# Mutations at the interface of a nanobody designed against a DUF1878 family protein

The starting design was a 126-residue nanobody (VHH), modelled with all three CDR loops against a helical face of its target, a DUF1878 family protein.

Target: MVNTLESLTEPLIRIRLELLYTELLECHPEYNQLSAETDQYFKTLRDALPDQLQHTVFLYEDAQFSLQSILERSIYIQGFKDALQLFSELQNSSI

Starting design: QVQLVESGGGLVQAGDSLRLSCAASGRGFSRYSMGWFRQALGKEREFVAVILGRGGTTYYTDSVKGRFTISRDNAKNTVYLQMNSLKPEDTAVYYCARIGIFSGYRSIEPEAVDYWGQGTQVTVSS

Computed backbone of the complex, before any changes:
Amino acid sequence: MVNTLESLTEPLIRIRLELLYTELLECHPEYNQLSAETDQYFKTLRDALPDQLQHTVFLYEDAQFSLQSILERSIYIQGFKDALQLFSELQNSSI
Amino acid sequence: QVQLVESGGGLVQAGDSLRLSCAASGRGFSRYSMGWFRQALGKEREFVAVILGRGGTTYYTDSVKGRFTISRDNAKNTVYLQMNSLKPEDTAVYYCARIGIFSGYRSIEPEAVDYWGQGTQVTVSS
Repeated sequence: MVNTLESLTEPLIRIRLELLYTELLECHPEYNQLSAETDQYFKTLRDALPDQLQHTVFLYEDAQFSLQSILERSIYIQGFKDALQLFSELQNSSI
Repeated sequence: QVQLVESGGGLVQAGDSLRLSCAASGRGFSRYSMGWFRQALGKEREFVAVILGRGGTTYYTDSVKGRFTISRDNAKNTVYLQMNSLKPEDTAVYYCARIGIFSGYRSIEPEAVDYWGQGTQVTVSS
């Protein structure tokens, strides 16, 4: 049961990150524009590559999703830890 | 809450074509990778095809390459599987899948799936 806390927080972290991602898509026009441009640039490069490299392109793009997922979770967890530390410091003072 | 509803399955003969559709509810459809998995009687669920969210790159299991085409219509929140030159070994229940963007798994792994459809039966007779 050493991992019970991780088991409880993992679904919460996933839900929170999904909500933040959705907010970027819906409420941040500059993010949407850059995302669309990036997608188009990538499609142009991919379509210019020979058939022998198409599997490698898939592996690259799929790995980038996985790397981004790992990074985003790590950043979220660190921000959460930092907030808990700040909260703890505020409780130890007479604010 | 995301729901995935498959349609288009049925009974066909070898060499025929079918097109499966999967309507997705929920927001942000265009950014999610979508896939098709299948499960034949007595076998484990296996990867068939995936279309990645951002650039739309596709990938297929070896046994369907050149015969199956995955595509999506982001305006209709729908993913498709065009199945040509069907063979009896393609007989299975076909499941639509949404790949979780925060799973840490690779998109061809069932562990990456955050929502499954109920499945649609495809039967290919000789």

Numbering is sequential along each chain, with no antibody scheme applied. CDR1 formed salt bridges to target Glu26 and Asp39, while CDR2 lay over target Arg46, Phe58, Glu61 and Phe65. CDR3 ran along the helix bearing target Asp62, Ser66 and Ser69, and set binder Phe102 against target Leu17, Glu18 and Glu72.

All structures, and all verdicts on whether binding rose, fell or held, came from computation rather than measurement. Each candidate was made by mutating the parent sequence, the best binder up to that point.

## R27G, S33A and G56R

Binder Arg27 rested on target Thr22 and paired with Glu26, whereas binder Ser33 and Gly56 made only marginal contact. The predicted effect of mutating all three was negative. The pose shifted, and the new Arg56 formed salt bridges to target Asp39 and Glu61, which may not have repaid the lost Glu26 pairing.

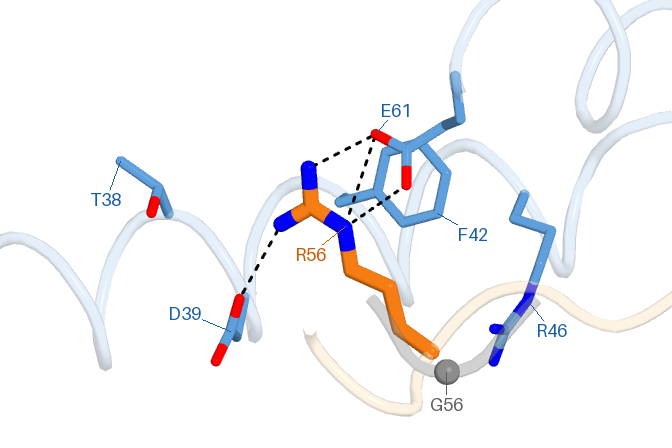
G56R near target Asp39, Phe42, Arg46 and Glu61, with the old side chain gray, the new one orange and target residues blue. In every panel, a dashed line is a polar contact in that particular model; the discussion ignores those that don't recur across predictions.

## G55T, I101L and S103Y

Binder Gly55 offered only a backbone hydrogen bond to target Arg46, Ile101 lay on target Tyr21, and Ser103 grazed target Ser69. This candidate was superior by the score and became the parent sequence. Thr55 kept the backbone bond, nestled against target Asp39, Phe42 and Lys43, and hydrogen-bonded to Glu61. Leu101 stayed on target Tyr21, and Tyr103 reached target Arg14. Filling the space at position 55 plausibly helped, although no mutation was isolated.

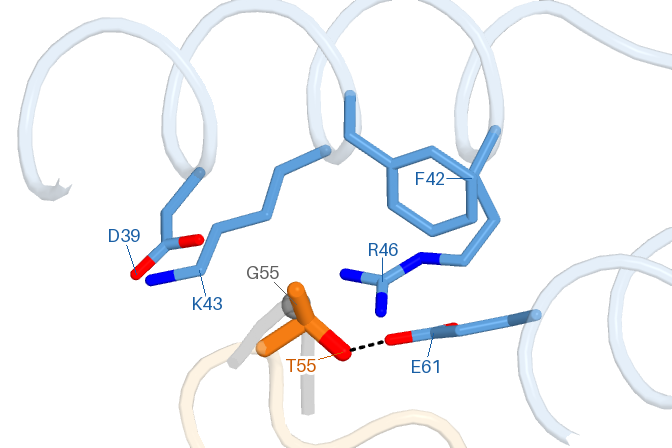
G55T among target Asp39, Phe42, Lys43, Arg46 and Glu61.

## G28L and Y59D

Binder Gly28 had no lasting contact, and Tyr59 leaned on target His55 and Phe58. The pair brought a predicted gain and was carried forward. Leu28 covered target Thr22 and Leu25, while Asp59 hydrogen-bonded to target His55 and still touched Phe58. The added nonpolar contact, the new polar bond or both could have been responsible.

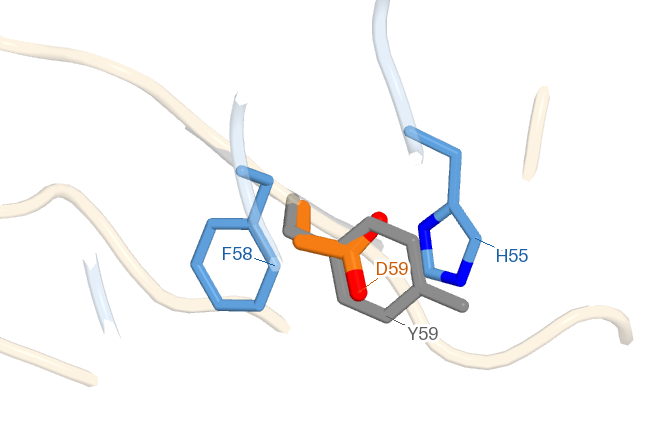
Y59D beside target His55 and Phe58.

## L52N and T55Y

Binder Leu52 sat among target Phe58, Glu61, Asp62 and Phe65, and Thr55 lay between target Asp39 and Glu61. A large predicted loss followed. Asn52 retained only target Glu61, Tyr55 no longer touched target Lys43, and binder Thr57 lost its bond to target Arg46. A polar amide probably substituted poorly for leucine between aromatic rings, and the bulky tyrosine may have added to the cost.

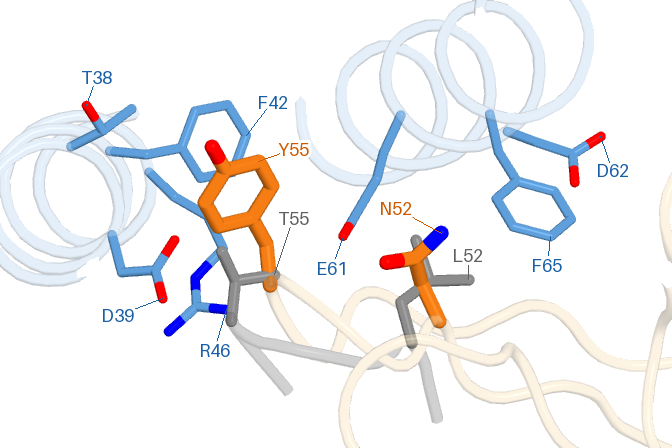
T55Y and L52N with target Asp39, Phe42, Arg46, Glu61 and Phe65.

## T55N, T57R and F102L

Binder Thr55 and Thr57 both hydrogen-bonded to target Arg46 and Glu61, and Phe102 lay against target Leu17, Glu18, Tyr21 and Glu72. The candidate was far inferior by the score. It could not be placed reliably on the target, so no contacts were available to explain the result.

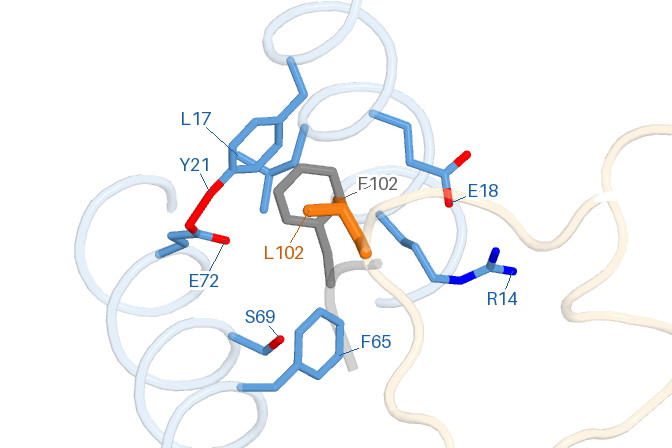
F102L with target Leu17, Glu18, Tyr21 and Glu72.

## Y103H and G104Y

Binder Tyr103 touched and hydrogen-bonded to target Arg14, while Gly104 skimmed the helix around target Ser69. The predicted effect was about neutral, and the parent sequence was retained. His103 gave up target Arg14 as Tyr104 settled on target Ile70 and Arg73. The mutations may have offset each other, or each may have mattered little.

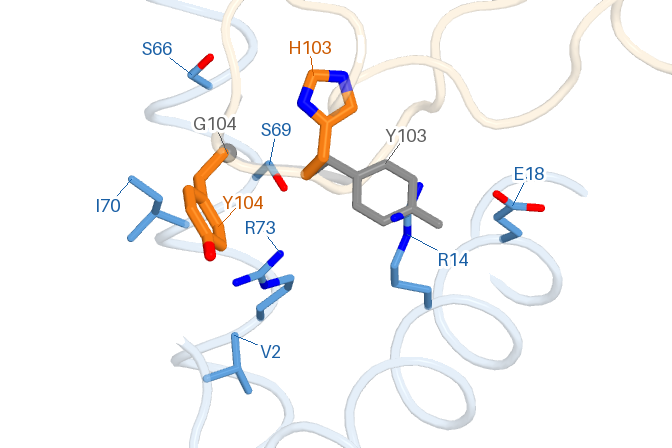
Y103H and G104Y near target Arg14, Ser69, Ile70 and Arg73.

## R27N and T57W

Binder Arg27 paired with target Glu26, and Thr57 bonded to target Arg46 and Glu61 beside Phe58. Replacing both had a strongly negative predicted effect. No dependable pose emerged, so poor accommodation of tryptophan in the threonine site remained a conjecture.

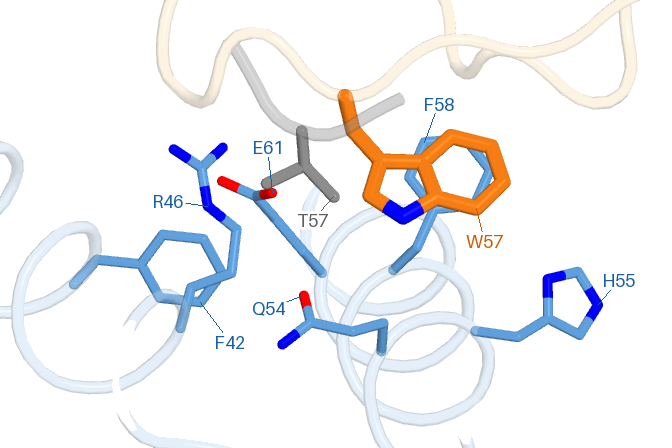
T57W with target Arg46, Phe58 and Glu61.

## Y32S

Binder Tyr32 had no persistent partner on the target. Its replacement was about equal by the score and was not adopted. Ser32 likewise made no stable contact, consistent with a position that contributed little to this interface.

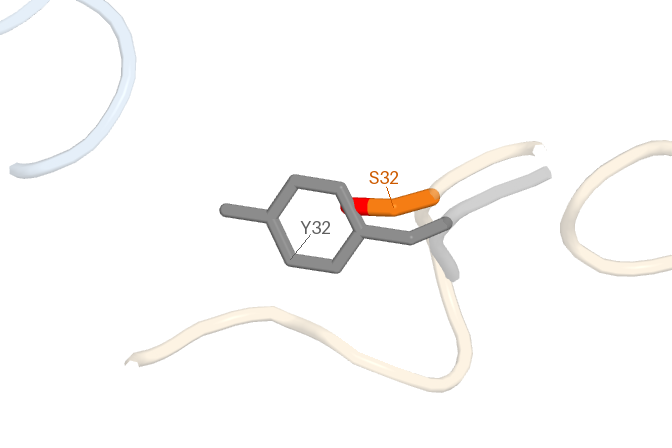
Y32S, with no target residue close enough to be drawn.

## T55Y

Binder Thr55 fitted against target Asp39, Phe42 and Lys43 and hydrogen-bonded to Glu61. Tyrosine here, with no other mutation, gave a predicted loss. The ring reached target Thr38, but the Lys43 contact and Glu61 bond disappeared, and binder Leu52 parted from target Phe65. The site apparently suited a hydroxyl on a short side chain better than one on a long aromatic residue.

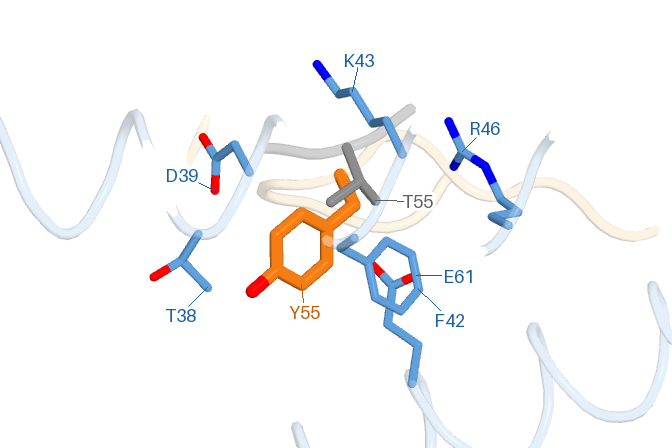
T55Y among target Thr38, Asp39, Phe42, Lys43 and Glu61.

## R54S, F102L and Y105F

Binder Arg54 engaged target Ser35 and Asp39, Phe102 spanned from target Leu17 to Glu72, and the Tyr105 backbone bonded to target Ser66. The predicted loss was large. Ser54 replaced the salt bridge to target Asp39 with a hydrogen bond, Leu102 touched only target Tyr21, and the Phe105 backbone bonded to target Asp62 instead. Losing both a charge pair and a broad aromatic contact was a likely cause.

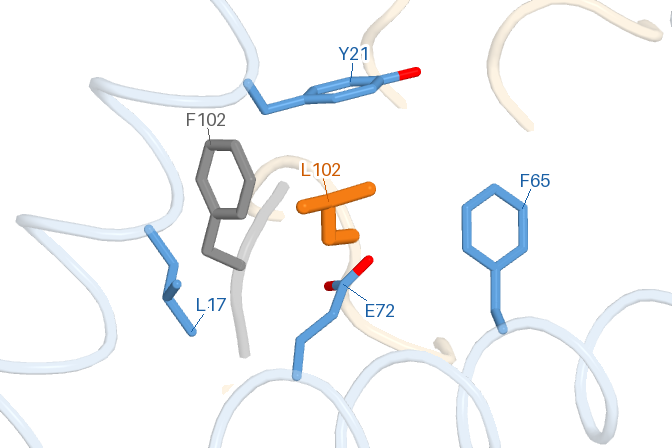
F102L near target Leu17, Tyr21, Phe65 and Glu72, with the old binder laid onto the new pose.

## R31S and R106I

Binder Arg31 contacted target Leu25 and Ser35, while Arg106 formed a salt bridge to target Asp62 and bonded to the target Leu59 backbone. By the score, the candidate was inferior. Ser31 touched target Tyr21, and Ile106 made only a backbone bond to target Asp62. Neither had arginine's reach or charge, which probably mattered on this acidic surface.

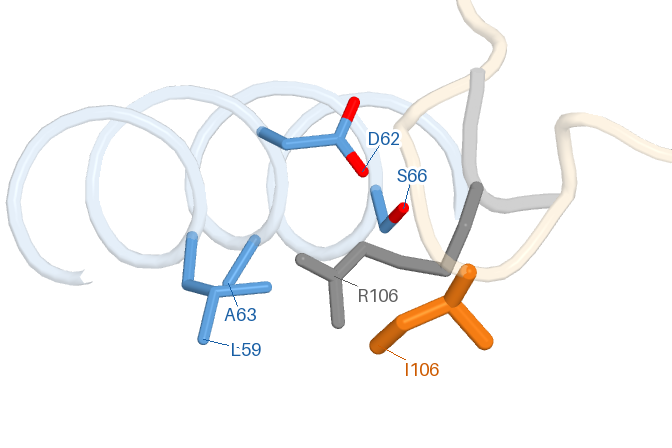
R106I beside target Leu59, Asp62, Ala63 and Ser66.

## R54N, T57R and G104L

In the parent sequence, Arg54 paired with target Asp39, Thr57 bonded to target Arg46 and Glu61, and Gly104 made only glancing contact. The predicted effect was sharply negative. The pose was too uncertain to interpret, although an arginine at position 57 might have crowded and repelled target Arg46.

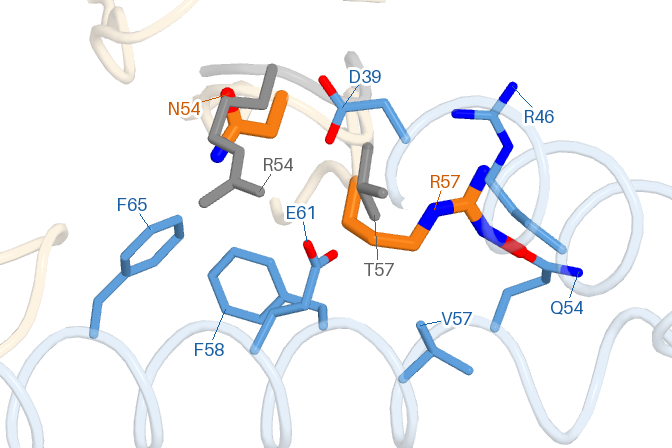
T57R and R54N with target Asp39, Arg46, Phe58 and Glu61.

## Y103A

Binder Tyr103 engaged target Arg14 through its side chain and target Ser69 through its backbone. Truncation to alanine produced a predicted gain, and this candidate became the parent sequence. Ala103 kept the backbone bond, binder Gly104 added its own to target Ser69, and binder Arg31 gained contact with target Tyr21. The Arg14 contact was evidently dispensable, and the smaller residue may have let the loop sit better on the helix.

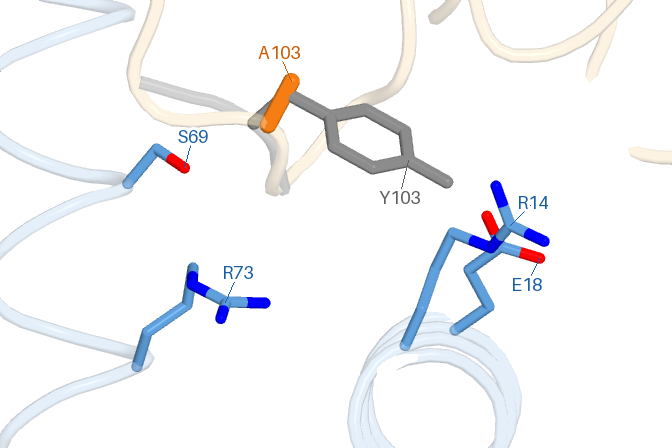
Y103A near target Arg14, Glu18, Ser69 and Arg73.

## T58I

Binder Thr58 only brushed target Phe58. The prediction was essentially unchanged by isoleucine, so the parent sequence stood. Ile58 remained just as peripheral, which suggested that its nonpolar surface found little to cover.

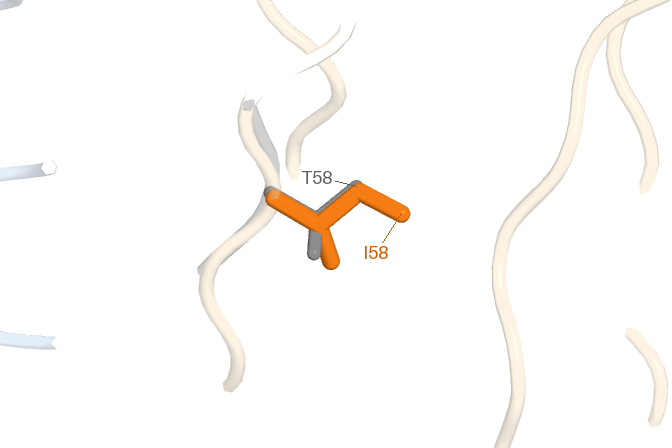
T58I, with no target residue near enough to be shown.

## L52S, T57S and F102L

Binder Leu52 and Thr57 both pressed on target Phe58, and Phe102 contacted target Leu17, Glu18, Tyr21, Glu72 and Arg73. Shrinking all three left the candidate far inferior by the score. Both serines hydrogen-bonded to target Glu61 but lost Phe58, and Leu102 moved toward target Ile13 and Arg14. Hydrogen bonds seemingly could not stand in for the lost packing.

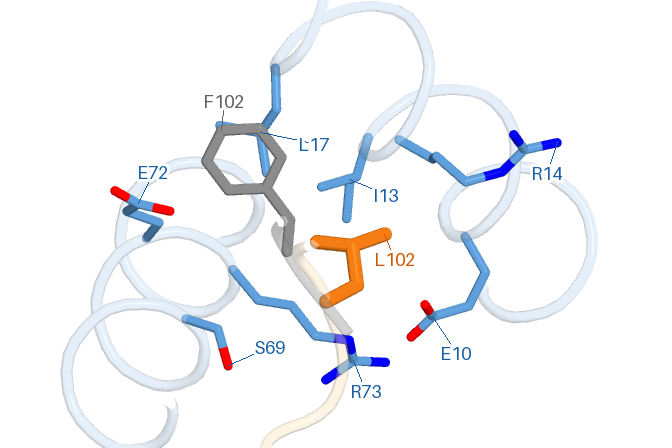
F102L with target Ile13, Arg14, Leu17 and Glu72.

## R27Y and G104Y

Binder Arg27 held its salt bridge to target Glu26, and the Gly104 backbone bonded to target Ser69. Together the mutations caused a large predicted loss. Tyr27 found no stable partner, Tyr104 lay on target Ile70 and Arg73, and binder Leu28 came away from target Tyr21 and Leu25. Because G104Y had been tolerated alongside Y103H, disruption of CDR1 seemed the likelier cause, although the backgrounds differed.

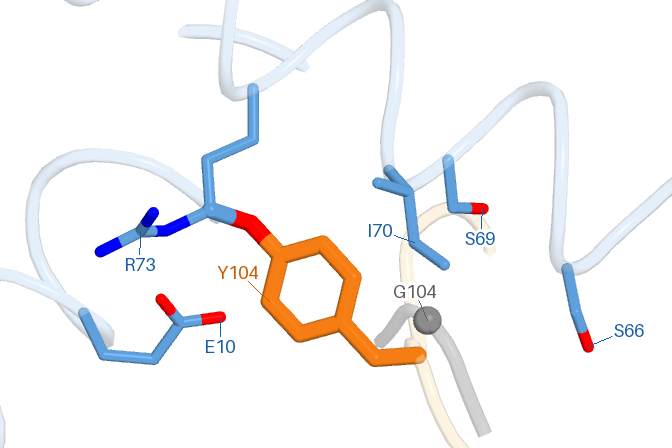
G104Y near target Ser66, Ser69, Ile70 and Arg73.

## G53V and T57I

Binder Gly53 lay at the fringe of target Glu61 and Phe65, while Thr57 hydrogen-bonded to target Arg46 and Glu61. The predicted effect was strongly negative. Val53 added almost no contact, and Ile57 touched target Arg46, Val57 and Phe58 without those hydrogen bonds. The missing hydroxyl probably mattered, though replacing glycine could also have strained the loop.

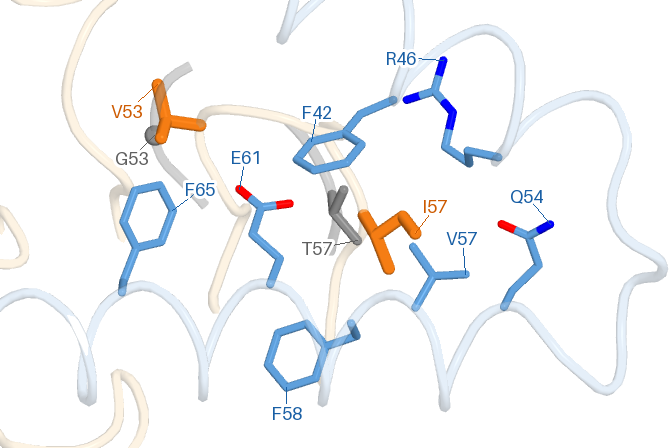
T57I and G53V with target Arg46, Val57, Phe58, Glu61 and Phe65.

## L28G, T55V and L101I

Binder Leu28 covered target Tyr21, Thr22 and Leu25, Thr55 bonded to target Glu61, and Leu101 touched target Tyr21. This candidate proved much inferior by the score. Gly28 lost its patch, Val55 kept most of threonine's packing but not target Glu61, and Ile101 stayed on target Tyr21. The result fitted roles for the Leu28 side chain and the Thr55 hydroxyl without separating the three mutations.

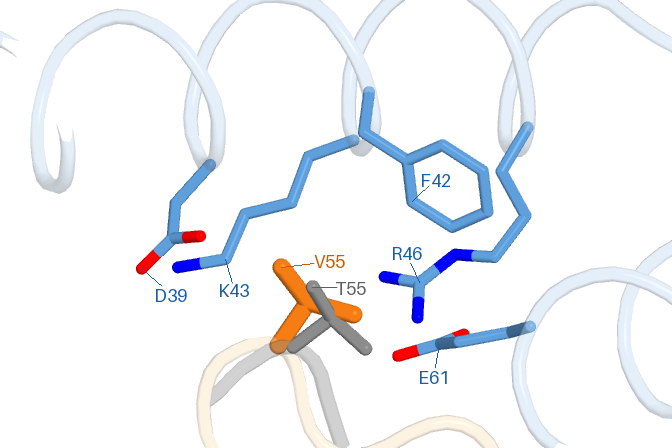
T55V among target Asp39, Phe42, Lys43, Arg46 and Glu61.

## S33N, L52Y and R106I

Binder Ser33 grazed target Phe65, Leu52 lay between target Phe58 and Phe65, and Arg106 paired with target Asp62. The outcome was a large predicted loss. Asn33 stayed marginal, and Tyr52 kept leucine's partners while adding hydrogen bonds to target Asp62. Ile106 touched that aspartate without balancing its charge. The lost salt bridge was a plausible cause, though a cost from the larger ring could not be excluded.

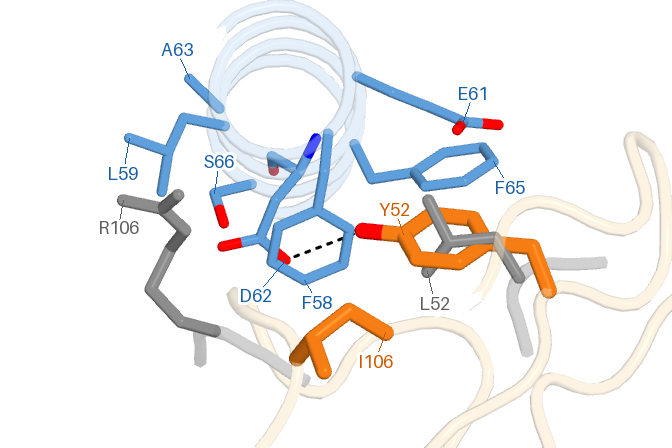
L52Y and R106I near target Phe58, Glu61, Asp62 and Phe65.

## The final design: G28L, G55T, Y59D, I101L and S103A

The best design overall was the Y103A candidate, which inherited the earlier accepted mutations. It was far superior to the starting design by the score, and its interface was predicted with confidence.

Final design: QVQLVESGGGLVQAGDSLRLSCAASGRLFSRYSMGWFRQALGKEREFVAVILGRTGTTDYTDSVKGRFTISRDNAKNTVYLQMNSLKPEDTAVYYCARIGLFAGYRSIEPEAVDYWGQGTQVTVSS

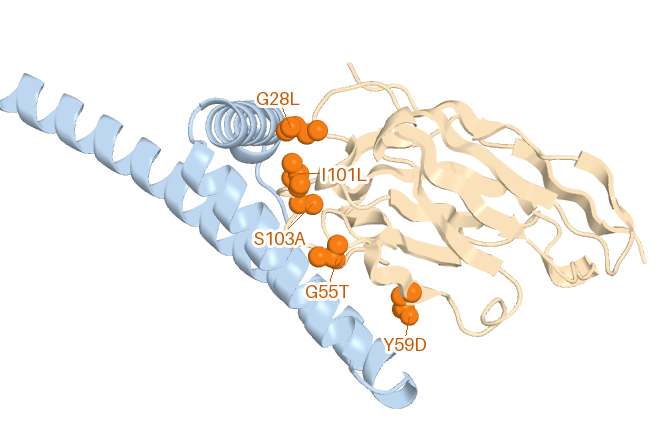
The whole final complex, with the target pale blue, the binder pale orange and side chains that differ from the start as orange spheres.

## What the predictions favored

In CDR2, the predictions favored compact side chains that combined packing with well-placed hydrogen bonds. Binder Leu52 supplied an aliphatic surface between target Phe58 and Phe65, and threonines at 55 and 57 engaged target Arg46 and Glu61. In CDR3, they favored aromatic Phe102 across target Leu17, Tyr21 and Glu72, followed by a small residue at 103 and backbone bonds to target Ser66 and Ser69.

Around this core, binder arginines at 27, 54 and 106 met target Glu26, Asp39 and Asp62, respectively, and nonpolar Leu28 covered the patch around target Leu25. Binder positions 32 and 58 were indifferent to the substitutions tried.

The predictions argued against tyrosine at 55 or 103, each compared through a single mutation. They also disfavored removing the salt-bridging arginines or replacing binder Leu52, Thr57 or Phe102. Every candidate that did so showed a predicted loss, but each carried several mutations, so the share of any one position remained an inference.